User: The target is a DUF4468 domain-containing protein from Flavobacteriaceae.

Target sequence: MRKTLTLLAILSFLFINAQSKKGTIYLKDSTELKGLVKAKMLGGIKYKANLNSDIIHYENSQLNGYDIEREDKSVERYRFKLVQGISRKMKIVQLGKINLYSVFVTNSGSAMGMGMGAGMSLPASSGYVYFLEKNNVTIRTGAWLKKRKFNLIEDCPTLIDKIKKKEFKKKQVVDIINYYNKECV

Starting minibinder: GLTLEERIEQEVRRRGLEALPEPKKDDVVQTFYLEFEGERIRVDLDLDFSTPAELDGEDPDPDATDYVVTVTAYVGNEAYTHGYPDADQ

Predicted structure:
Amino acid sequence: MRKTLTLLAILSFLFINAQSKKGTIYLKDSTELKGLVKAKMLGGIKYKANLNSDIIHYENSQLNGYDIEREDKSVERYRFKLVQGISRKMKIVQLGKINLYSVFVTNSGSAMGMGMGAGMSLPASSGYVYFLEKNNVTIRTGAWLKKRKFNLIEDCPTLIDKIKKKEFKKKQVVDIINYYNKECV
Amino acid sequence: GLTLEERIEQEVRRRGLEALPEPKKDDVVQTFYLEFEGERIRVDLDLDFSTPAELDGEDPDPDATDYVVTVTAYVGNEAYTHGYPDADQ
Repeated sequence: MRKTLTLLAILSFLFINAQSKKGTIYLKDSTELKGLVKAKMLGGIKYKANLNSDIIHYENSQLNGYDIEREDKSVERYRFKLVQGISRKMKIVQLGKINLYSVFVTNSGSAMGMGMGAGMSLPASSGYVYFLEKNNVTIRTGAWLKKRKFNLIEDCPTLIDKIKKKEFKKKQVVDIINYYNKECV
Repeated sequence: GLTLEERIEQEVRRRGLEALPEPKKDDVVQTFYLEFEGERIRVDLDLDFSTPAELDGEDPDPDATDYVVTVTAYVGNEAYTHGYPDADQ
């Protein structure tokens, strides 16, 4: 009983912030539906054709993606991409010869402590994890572009040289991919 | 008892500490299900092994023996991260 009440209280808190936003959903059959869209924390979305319509629930498995308009009129575009056989929701950051996606990641609030001298280097706050798609293969690169992933950009020696000279830091994933898509193709 | 998020974090931490880190491995992917109050919740994990230098965007020391396991957990439409010490230490 107490656990049920605790769970209900948590769910009620989450709903305080659950306003539907203008958007578009993309169904697996390629149907596009414009309306009001709200992503649910545990997966899926709530959809309404308009303010007066009934809510329709779609599970993530029914979707290719969805777009949500922010208050500043910018659009967040989400797509489900396979990475090592697992479908993951990602935000489109840039499309080009390399497509760049991000996932917003929150710190889970766990203690750094596990005797972690090295753990002092870990992010204490929210950030992004990046994924790169080239030739229809999507891979994880994480919060920064590791050297062992440079095979994706090796056909641009100028960009590689800029990274080696620290004109781009490896953490500047968005800037690096933007350069590649604009200058290297 | 623990909240759903605390239960997820507890299991994610256990799995990150149980990973067999290999300094040259790039990514480890796992999927598991967590039972919480009658709900079966899917969790997908990415485990990433990095030196402290790599976390700062630098090249790794080839002789480094201390590694951080960074775990990203994907639950529903949300993603969470936490770094753990190298389990081999």

Model: Every structure and binding outcome here is a computed prediction, with nothing measured.

User: Would replacing the starting design, our first reference, with the N77W, E78L variant improve binding? Binder Asn77, in a loop, hydrogen-bonds to target Lys40, Met41, Gly44, Asn60 and Lys89, while its neighbor Glu78 rests against Met41.

Model: No, it is a predicted setback. Both new residues touch target Met41, and Trp77 reaches target Ala39 but keeps only the hydrogen bond to Lys40. Losing that polar network probably hurts, though the two mutations aren't separated.

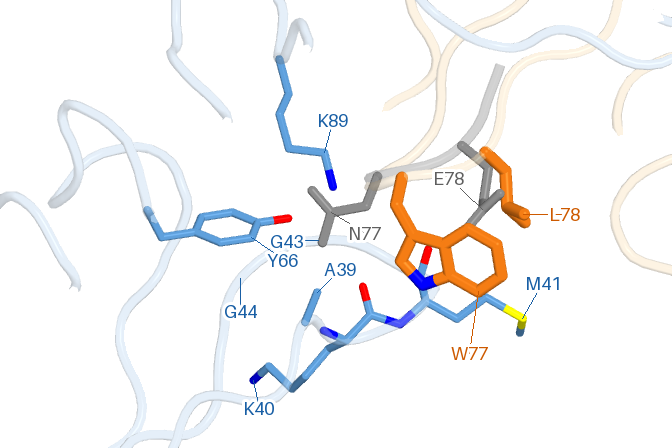
N77W and E78L near target Lys40, Met41 and Lys89, with old side chains gray, new ones orange and target residues blue. Dashes in these pictures mark polar contacts in a single prediction; some don't hold up in repeat predictions, and the text doesn't count them.

User: Does R13K with E54Y weaken the interaction? In the binder's helices, Arg13 grazes target Ser110 and Met114, while Glu54 lies against target Trp144 and forms a salt bridge with Arg148.

Model: Yes, predicted binding weakens sharply. No reliable pose emerges, so the lost salt bridge is only a possible cause.

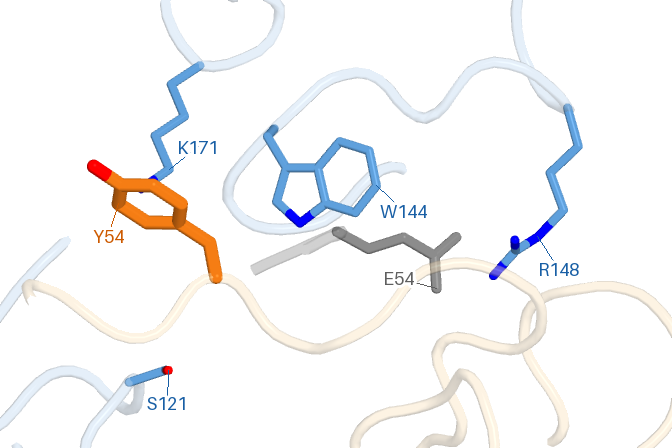
E54Y overlaid on the reference pose, near target Trp144 and Arg148.

User: How would E54W alone change the interaction, replacing that same partner of target Trp144 and Arg148?

Model: It is expected to weaken it greatly, again leaving the binder's placement uncertain. A large, neutral ring seems a poor substitute for this glutamate.

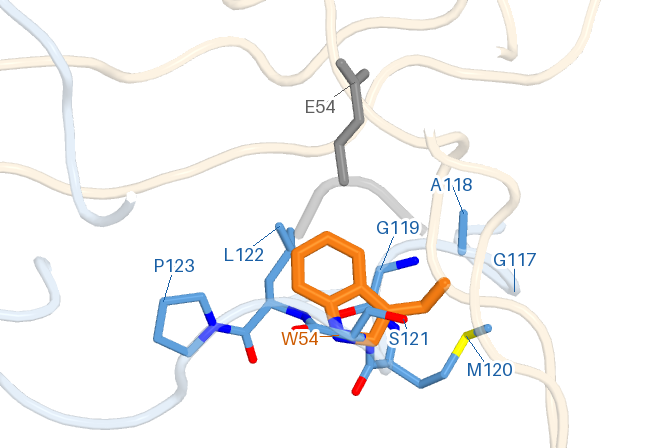
E54W overlaid on the reference pose, near target Gly117 through Pro123.

User: Would the D27E, N77D variant improve on the reference? Binder loop residue Asp27 pairs with target Lys149, and Asn77 holds its hydrogen-bond network.

Model: No, modelled binding is worse. Glu27 keeps the pairing, and Asp77 trades the network for a salt bridge to target Lys89. The pose shifts, and binder Glu54 leaves target Trp144. Aspartate lacks asparagine's hydrogen-bond-donating amide, which may explain the decline.

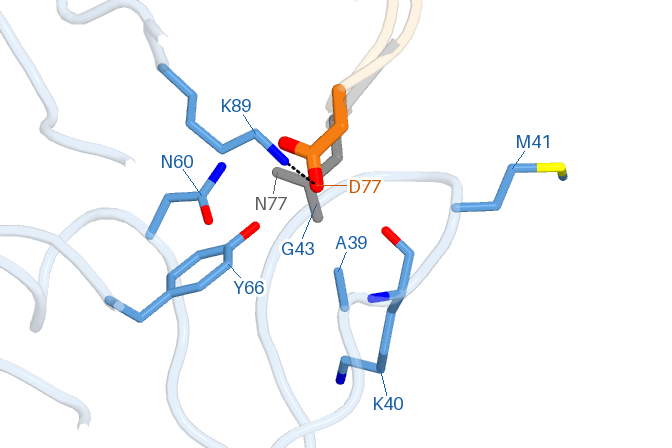
N77D near target Lys40, Asn60 and Lys89.

User: Does T3F with R42W weaken binding? Binder loop residue Thr3 has no lasting contact, and Arg42, in strand 2, only brushes target Ile86.

Model: No, the predicted interaction is essentially unaffected, although the pose moves. Neither ring settles against the target, which likely explains why.

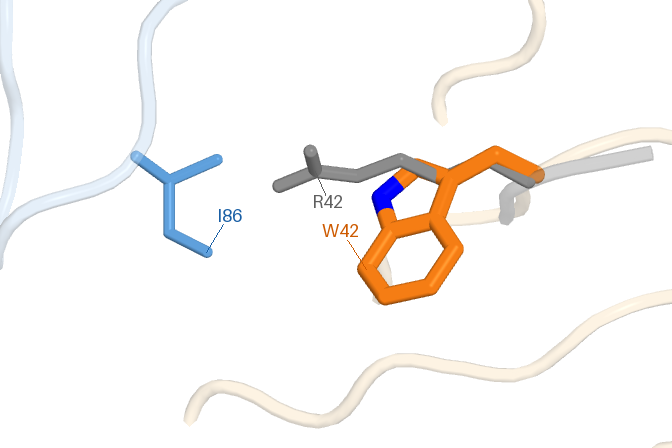
R42W near target Ile86.

User: How would L55D change the interaction? Binder Leu55, in helix 2, lightly touches target Trp144.

Model: It would severely weaken predicted binding, and no dependable pose remains. A charge may be costly beside that aromatic surface, or aspartate may unsettle the helix.

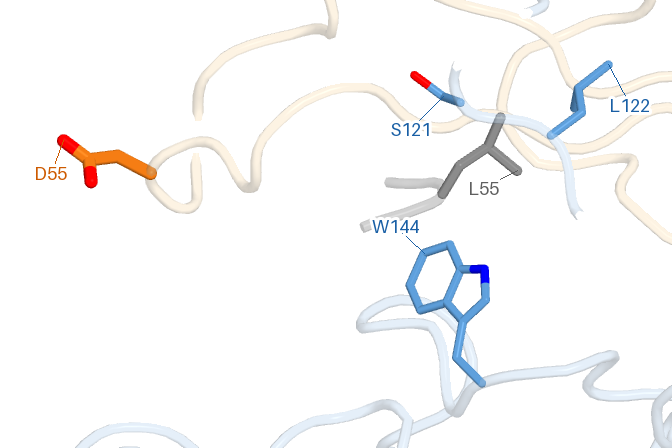
L55D overlaid on the reference pose, near target Leu122 and Trp144.

User: Would switching to D48Y with D59E help? Binder Asp48, in strand 2, forms salt bridges with target Arg140 and Lys146. Binder loop residue Asp59 touches target Lys147 and pairs with Lys170.

Model: No, a setback is predicted. Tyr48 still touches Arg140 but loses both bridges. Glu59 keeps only Lys170, and binder Glu58 parts from target Lys166. Removing an acid from this basic patch is the likeliest cause.

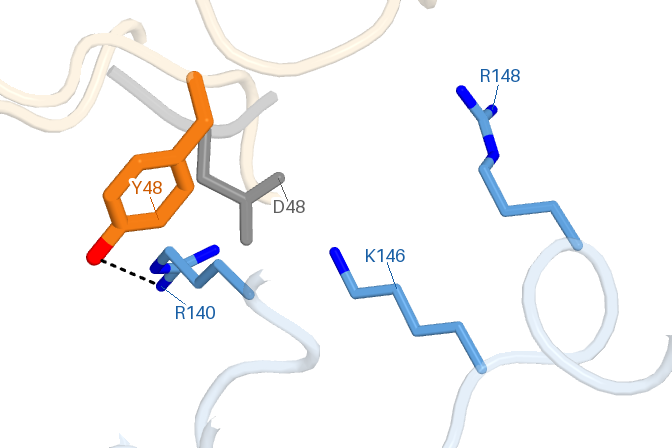
D48Y near target Arg140, Lys146 and Arg148.

User: Does E5L with E58D weaken the interaction? Binder Glu5, in helix 1, has no regular partner, while loop residue Glu58 pairs with target Lys166.

Model: No, computed binding is about the same. Leu5 meets target Ser108, and binder Leu55 and Tyr80 settle against target Trp144 and Thr106, respectively. These gains may offset the shorter Asp58 scarcely reaching target Lys166 and Lys170.

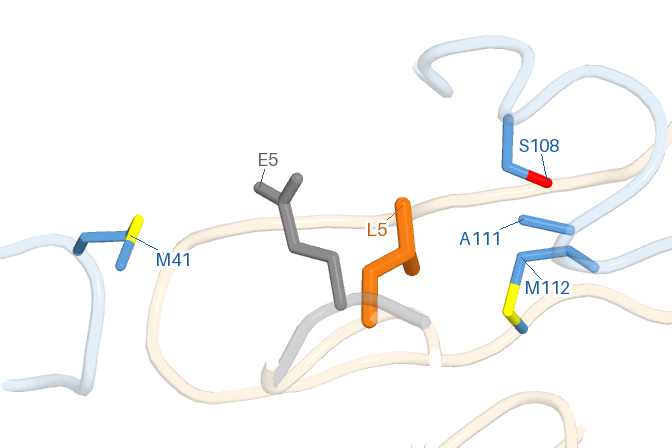
E5L near target Ser108 and Met112.

User: How would E54W with G76L affect binding? Binder Glu54 contacts target Trp144 and Arg148, and loop residue Gly76 skims target Met41, Leu42, Gly43 and Asn60.

Model: It is predicted to weaken it greatly, with no trustworthy pose. E54W does that alone, so this trial says little about Leu76.

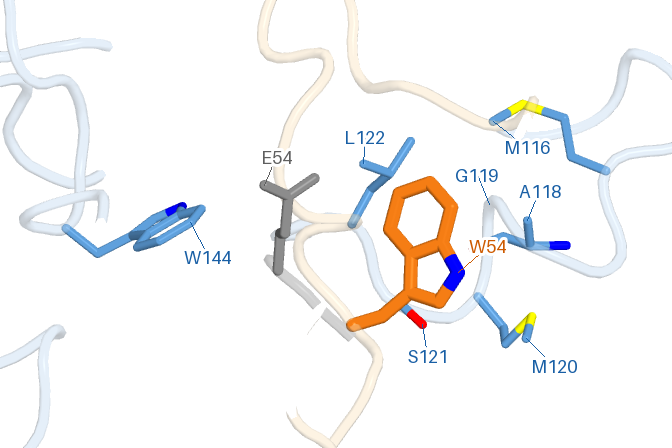
E54W overlaid on the reference pose, near target Met120, Leu122 and Trp144.

User: Would T70I improve on the reference? Binder Thr70, in strand 3, makes no consistent target contact.

Model: Yes, it is a predicted improvement and becomes the reference. Ile70 just reaches target Trp144. Hydrogen bonds appear from binder Leu47 to target Arg140 and from binder Thr81 and His82 to target Ser108, while binder Ser50 loses its bond to target Lys146 and some packing elsewhere goes. Isoleucine may suit the aromatic neighbor, but so faint a contact hardly explains the gain.

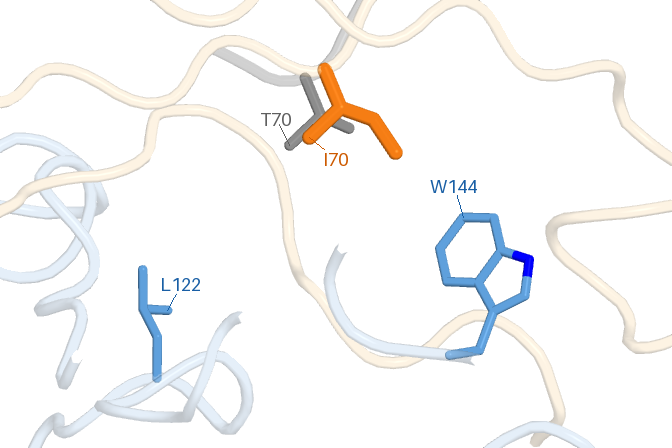
T70I near target Leu122 and Trp144.

User: Does F49Y with P60A weaken binding? Binder Phe49, in strand 2, grazes target Arg148, and loop residue Pro60 has no stable contact.

Model: Yes, the modelled interaction is much weaker. Tyr49 gains a backbone hydrogen bond with Arg148, and Ala60 stays unengaged. The pose shifts, separating binder Asp59 from target Lys147 and binder Ile41 from target Leu42. Either mutation might disturb the binder's shape.

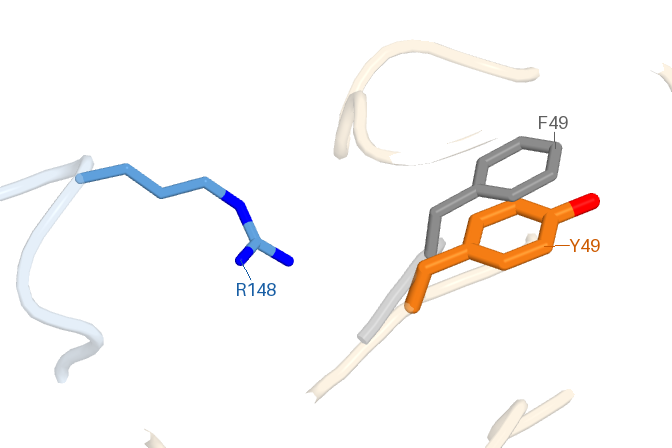
F49Y near target Arg148.

User: How would D44Q with E58V change things? Binder Asp44, in strand 2, now only brushes target Ile86 and Arg88, while Glu58 pairs with target Lys166.

Model: They would weaken predicted binding. Gln44 leans on Ile86, but Val58 finds no partner. In the shifted pose, binder Glu54 and Asp59 also lose salt bridges to target Arg148 and Lys147. The lost charge pairing probably outweighs the added packing.

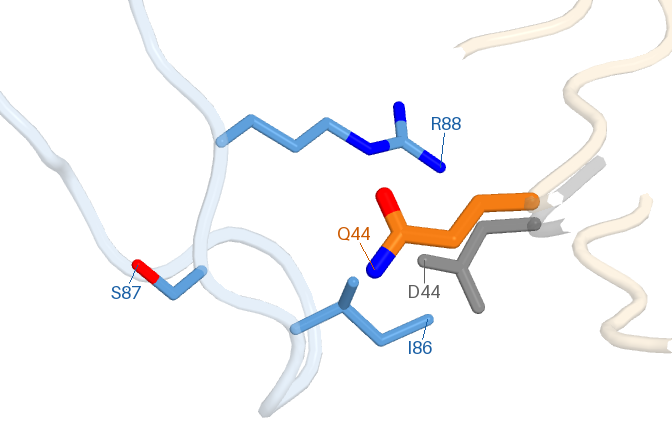
D44Q near target Ile86 and Arg88.

User: Would adopting S50V with P85M help? Binder Ser50, in strand 2, skims target Trp144, and loop residue Pro85 has no lasting contact.

Model: Yes, computed binding improves, and both mutations join T70I in the reference. Val50 sits against Trp144, and Met85 grazes target Ala118. Binder Val28 gains a backbone hydrogen bond to target Arg140, and binder Asp44 meets target Ile86 again. Nonpolar cover for Trp144 plausibly helps, though neither mutation is tried alone.

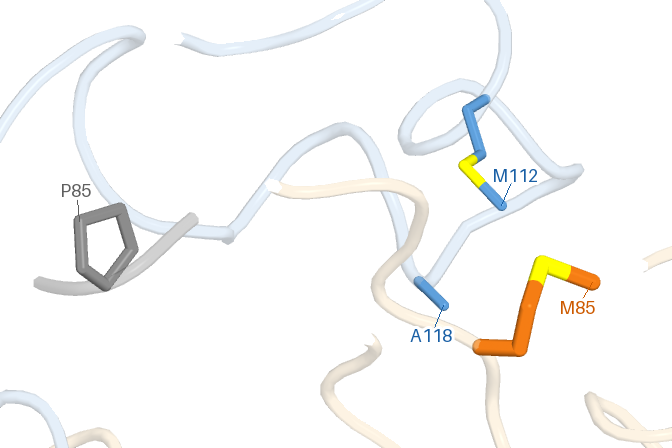
P85M near target Met112 and Ala118, with the old binder overlaid on the new pose.

User: Does A79Y weaken the interaction? Binder Ala79, in strand 4, touches target Val105 and hydrogen-bonds backbone to backbone with Thr106.

Model: Yes, it weakens in the prediction. Tyr79 still touches Val105, but the pose moves and the backbone bond disappears. The bulky ring probably pushes the two backbones apart.

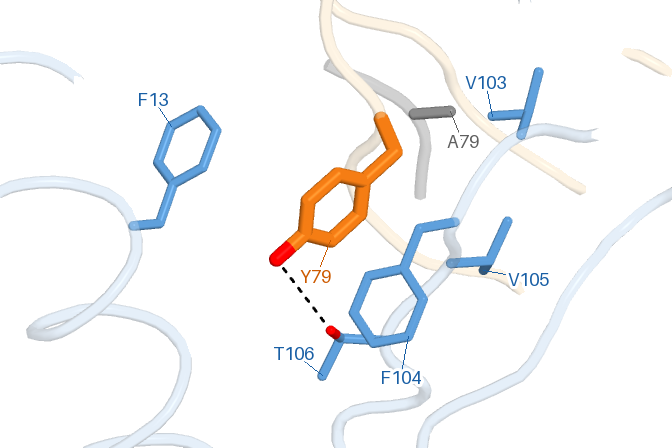
A79Y near target Val103, Val105 and Thr106.

User: How would E54V change binding? In this reference, binder Glu54 contacts both target Trp144 and Arg148.

Model: It is expected to weaken it greatly. Val54 keeps Trp144 but loses the salt bridge, and the binder shifts, pulling its Leu55 off Trp144 and losing backbone bonds to target Arg140. Since small and large replacements both fare badly, charge may matter more than size.

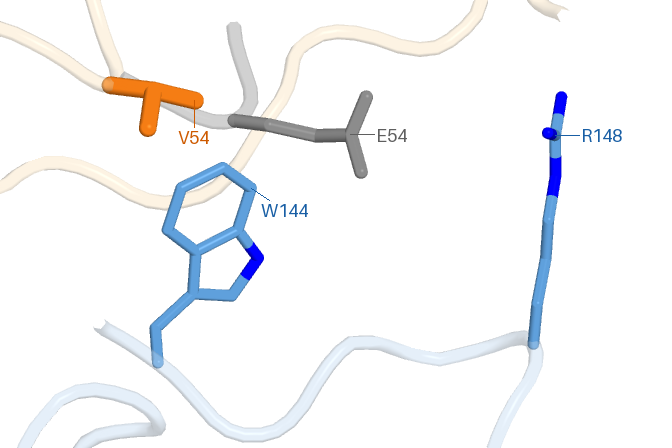
E54V near target Trp144 and Arg148.

User: Would H82L improve on the reference? Binder His82, in strand 4, touches and hydrogen-bonds to target Ser108.

Model: No, it is predicted to be a lateral change, so the reference stays. Leu82 rests on target Met112 instead, perhaps an even trade of polar for nonpolar contact.

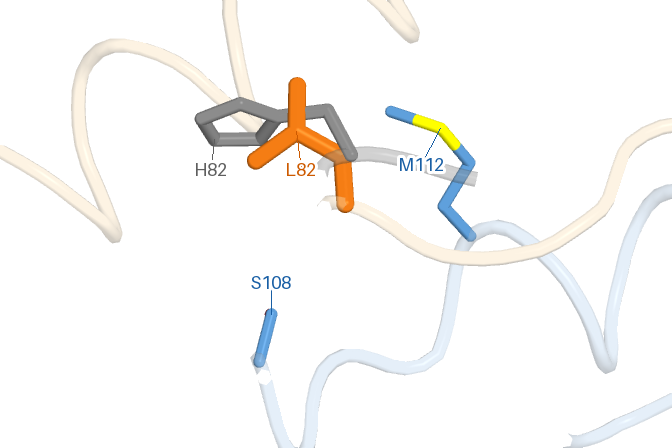
H82L near target Ser108 and Met112.

User: Does Y80T with Y84L weaken binding? In binder strand 4, Tyr80 lightly touches target Met41, Val105 and Thr106, and Tyr84 brushes target Leu122 and Pro123.

Model: No, the predicted interaction tightens, and both mutations enter the reference. Thr80 lies against target Ser108, while Leu84 grazes target Met120. Smaller side chains may seat this strand better, but their separate effects are unknown.

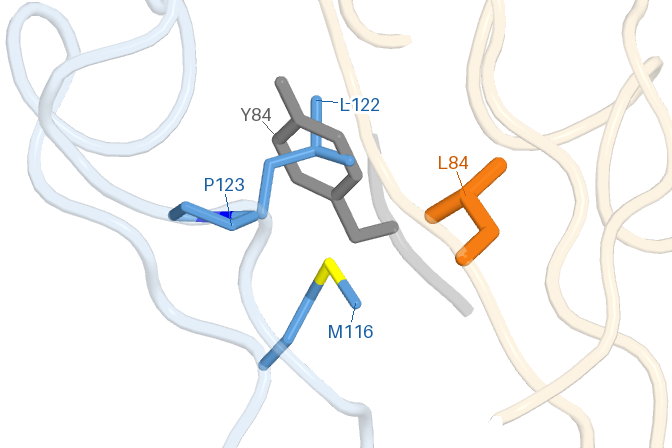
Y84L near target Met116, Leu122 and Pro123.

User: Which design is best overall, and what does this target want?

Model: The best carries S50V, T70I, Y80T, Y84L and P85M. Its predicted binding is far better than the starting design's, with a confidently modelled interface.

Its sequence: GLTLEERIEQEVRRRGLEALPEPKKDDVVQTFYLEFEGERIRVDLDLDFVTPAELDGEDPDPDATDYVVIVTAYVGNEATTHGLMDADQ

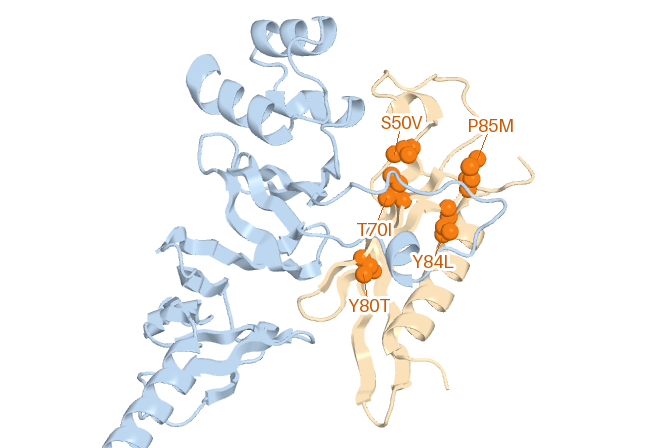
The final complex, with the target pale blue, the binder pale orange and side chains changed from the start as orange spheres.

The predictions favor acids facing the target's basic residues: binder Asp27 at Lys149, Asp46 at Arg88 and Arg140, Asp48 at Arg140, Glu58 at Lys166, and Asp59 at Lys147 and Lys170. Around target Trp144, they favor nonpolar binder Val50, Leu55 and Ile70. They also strongly favor keeping binder Glu54 there, although its bridge to target Arg148 is absent from the final model.

Elsewhere, they favor binder Asn77 for its hydrogen bonds around target Met41, and compact Ala79, Thr80 and Thr81 along target Val105 to Ser108. They argue against neutral replacements at binder position 54, aspartate at 55 and bulk at 79. Less certainly, since these come from paired mutations, they disfavor replacing Asn77, removing the acids at 48 or 58, and combining F49Y with P60A.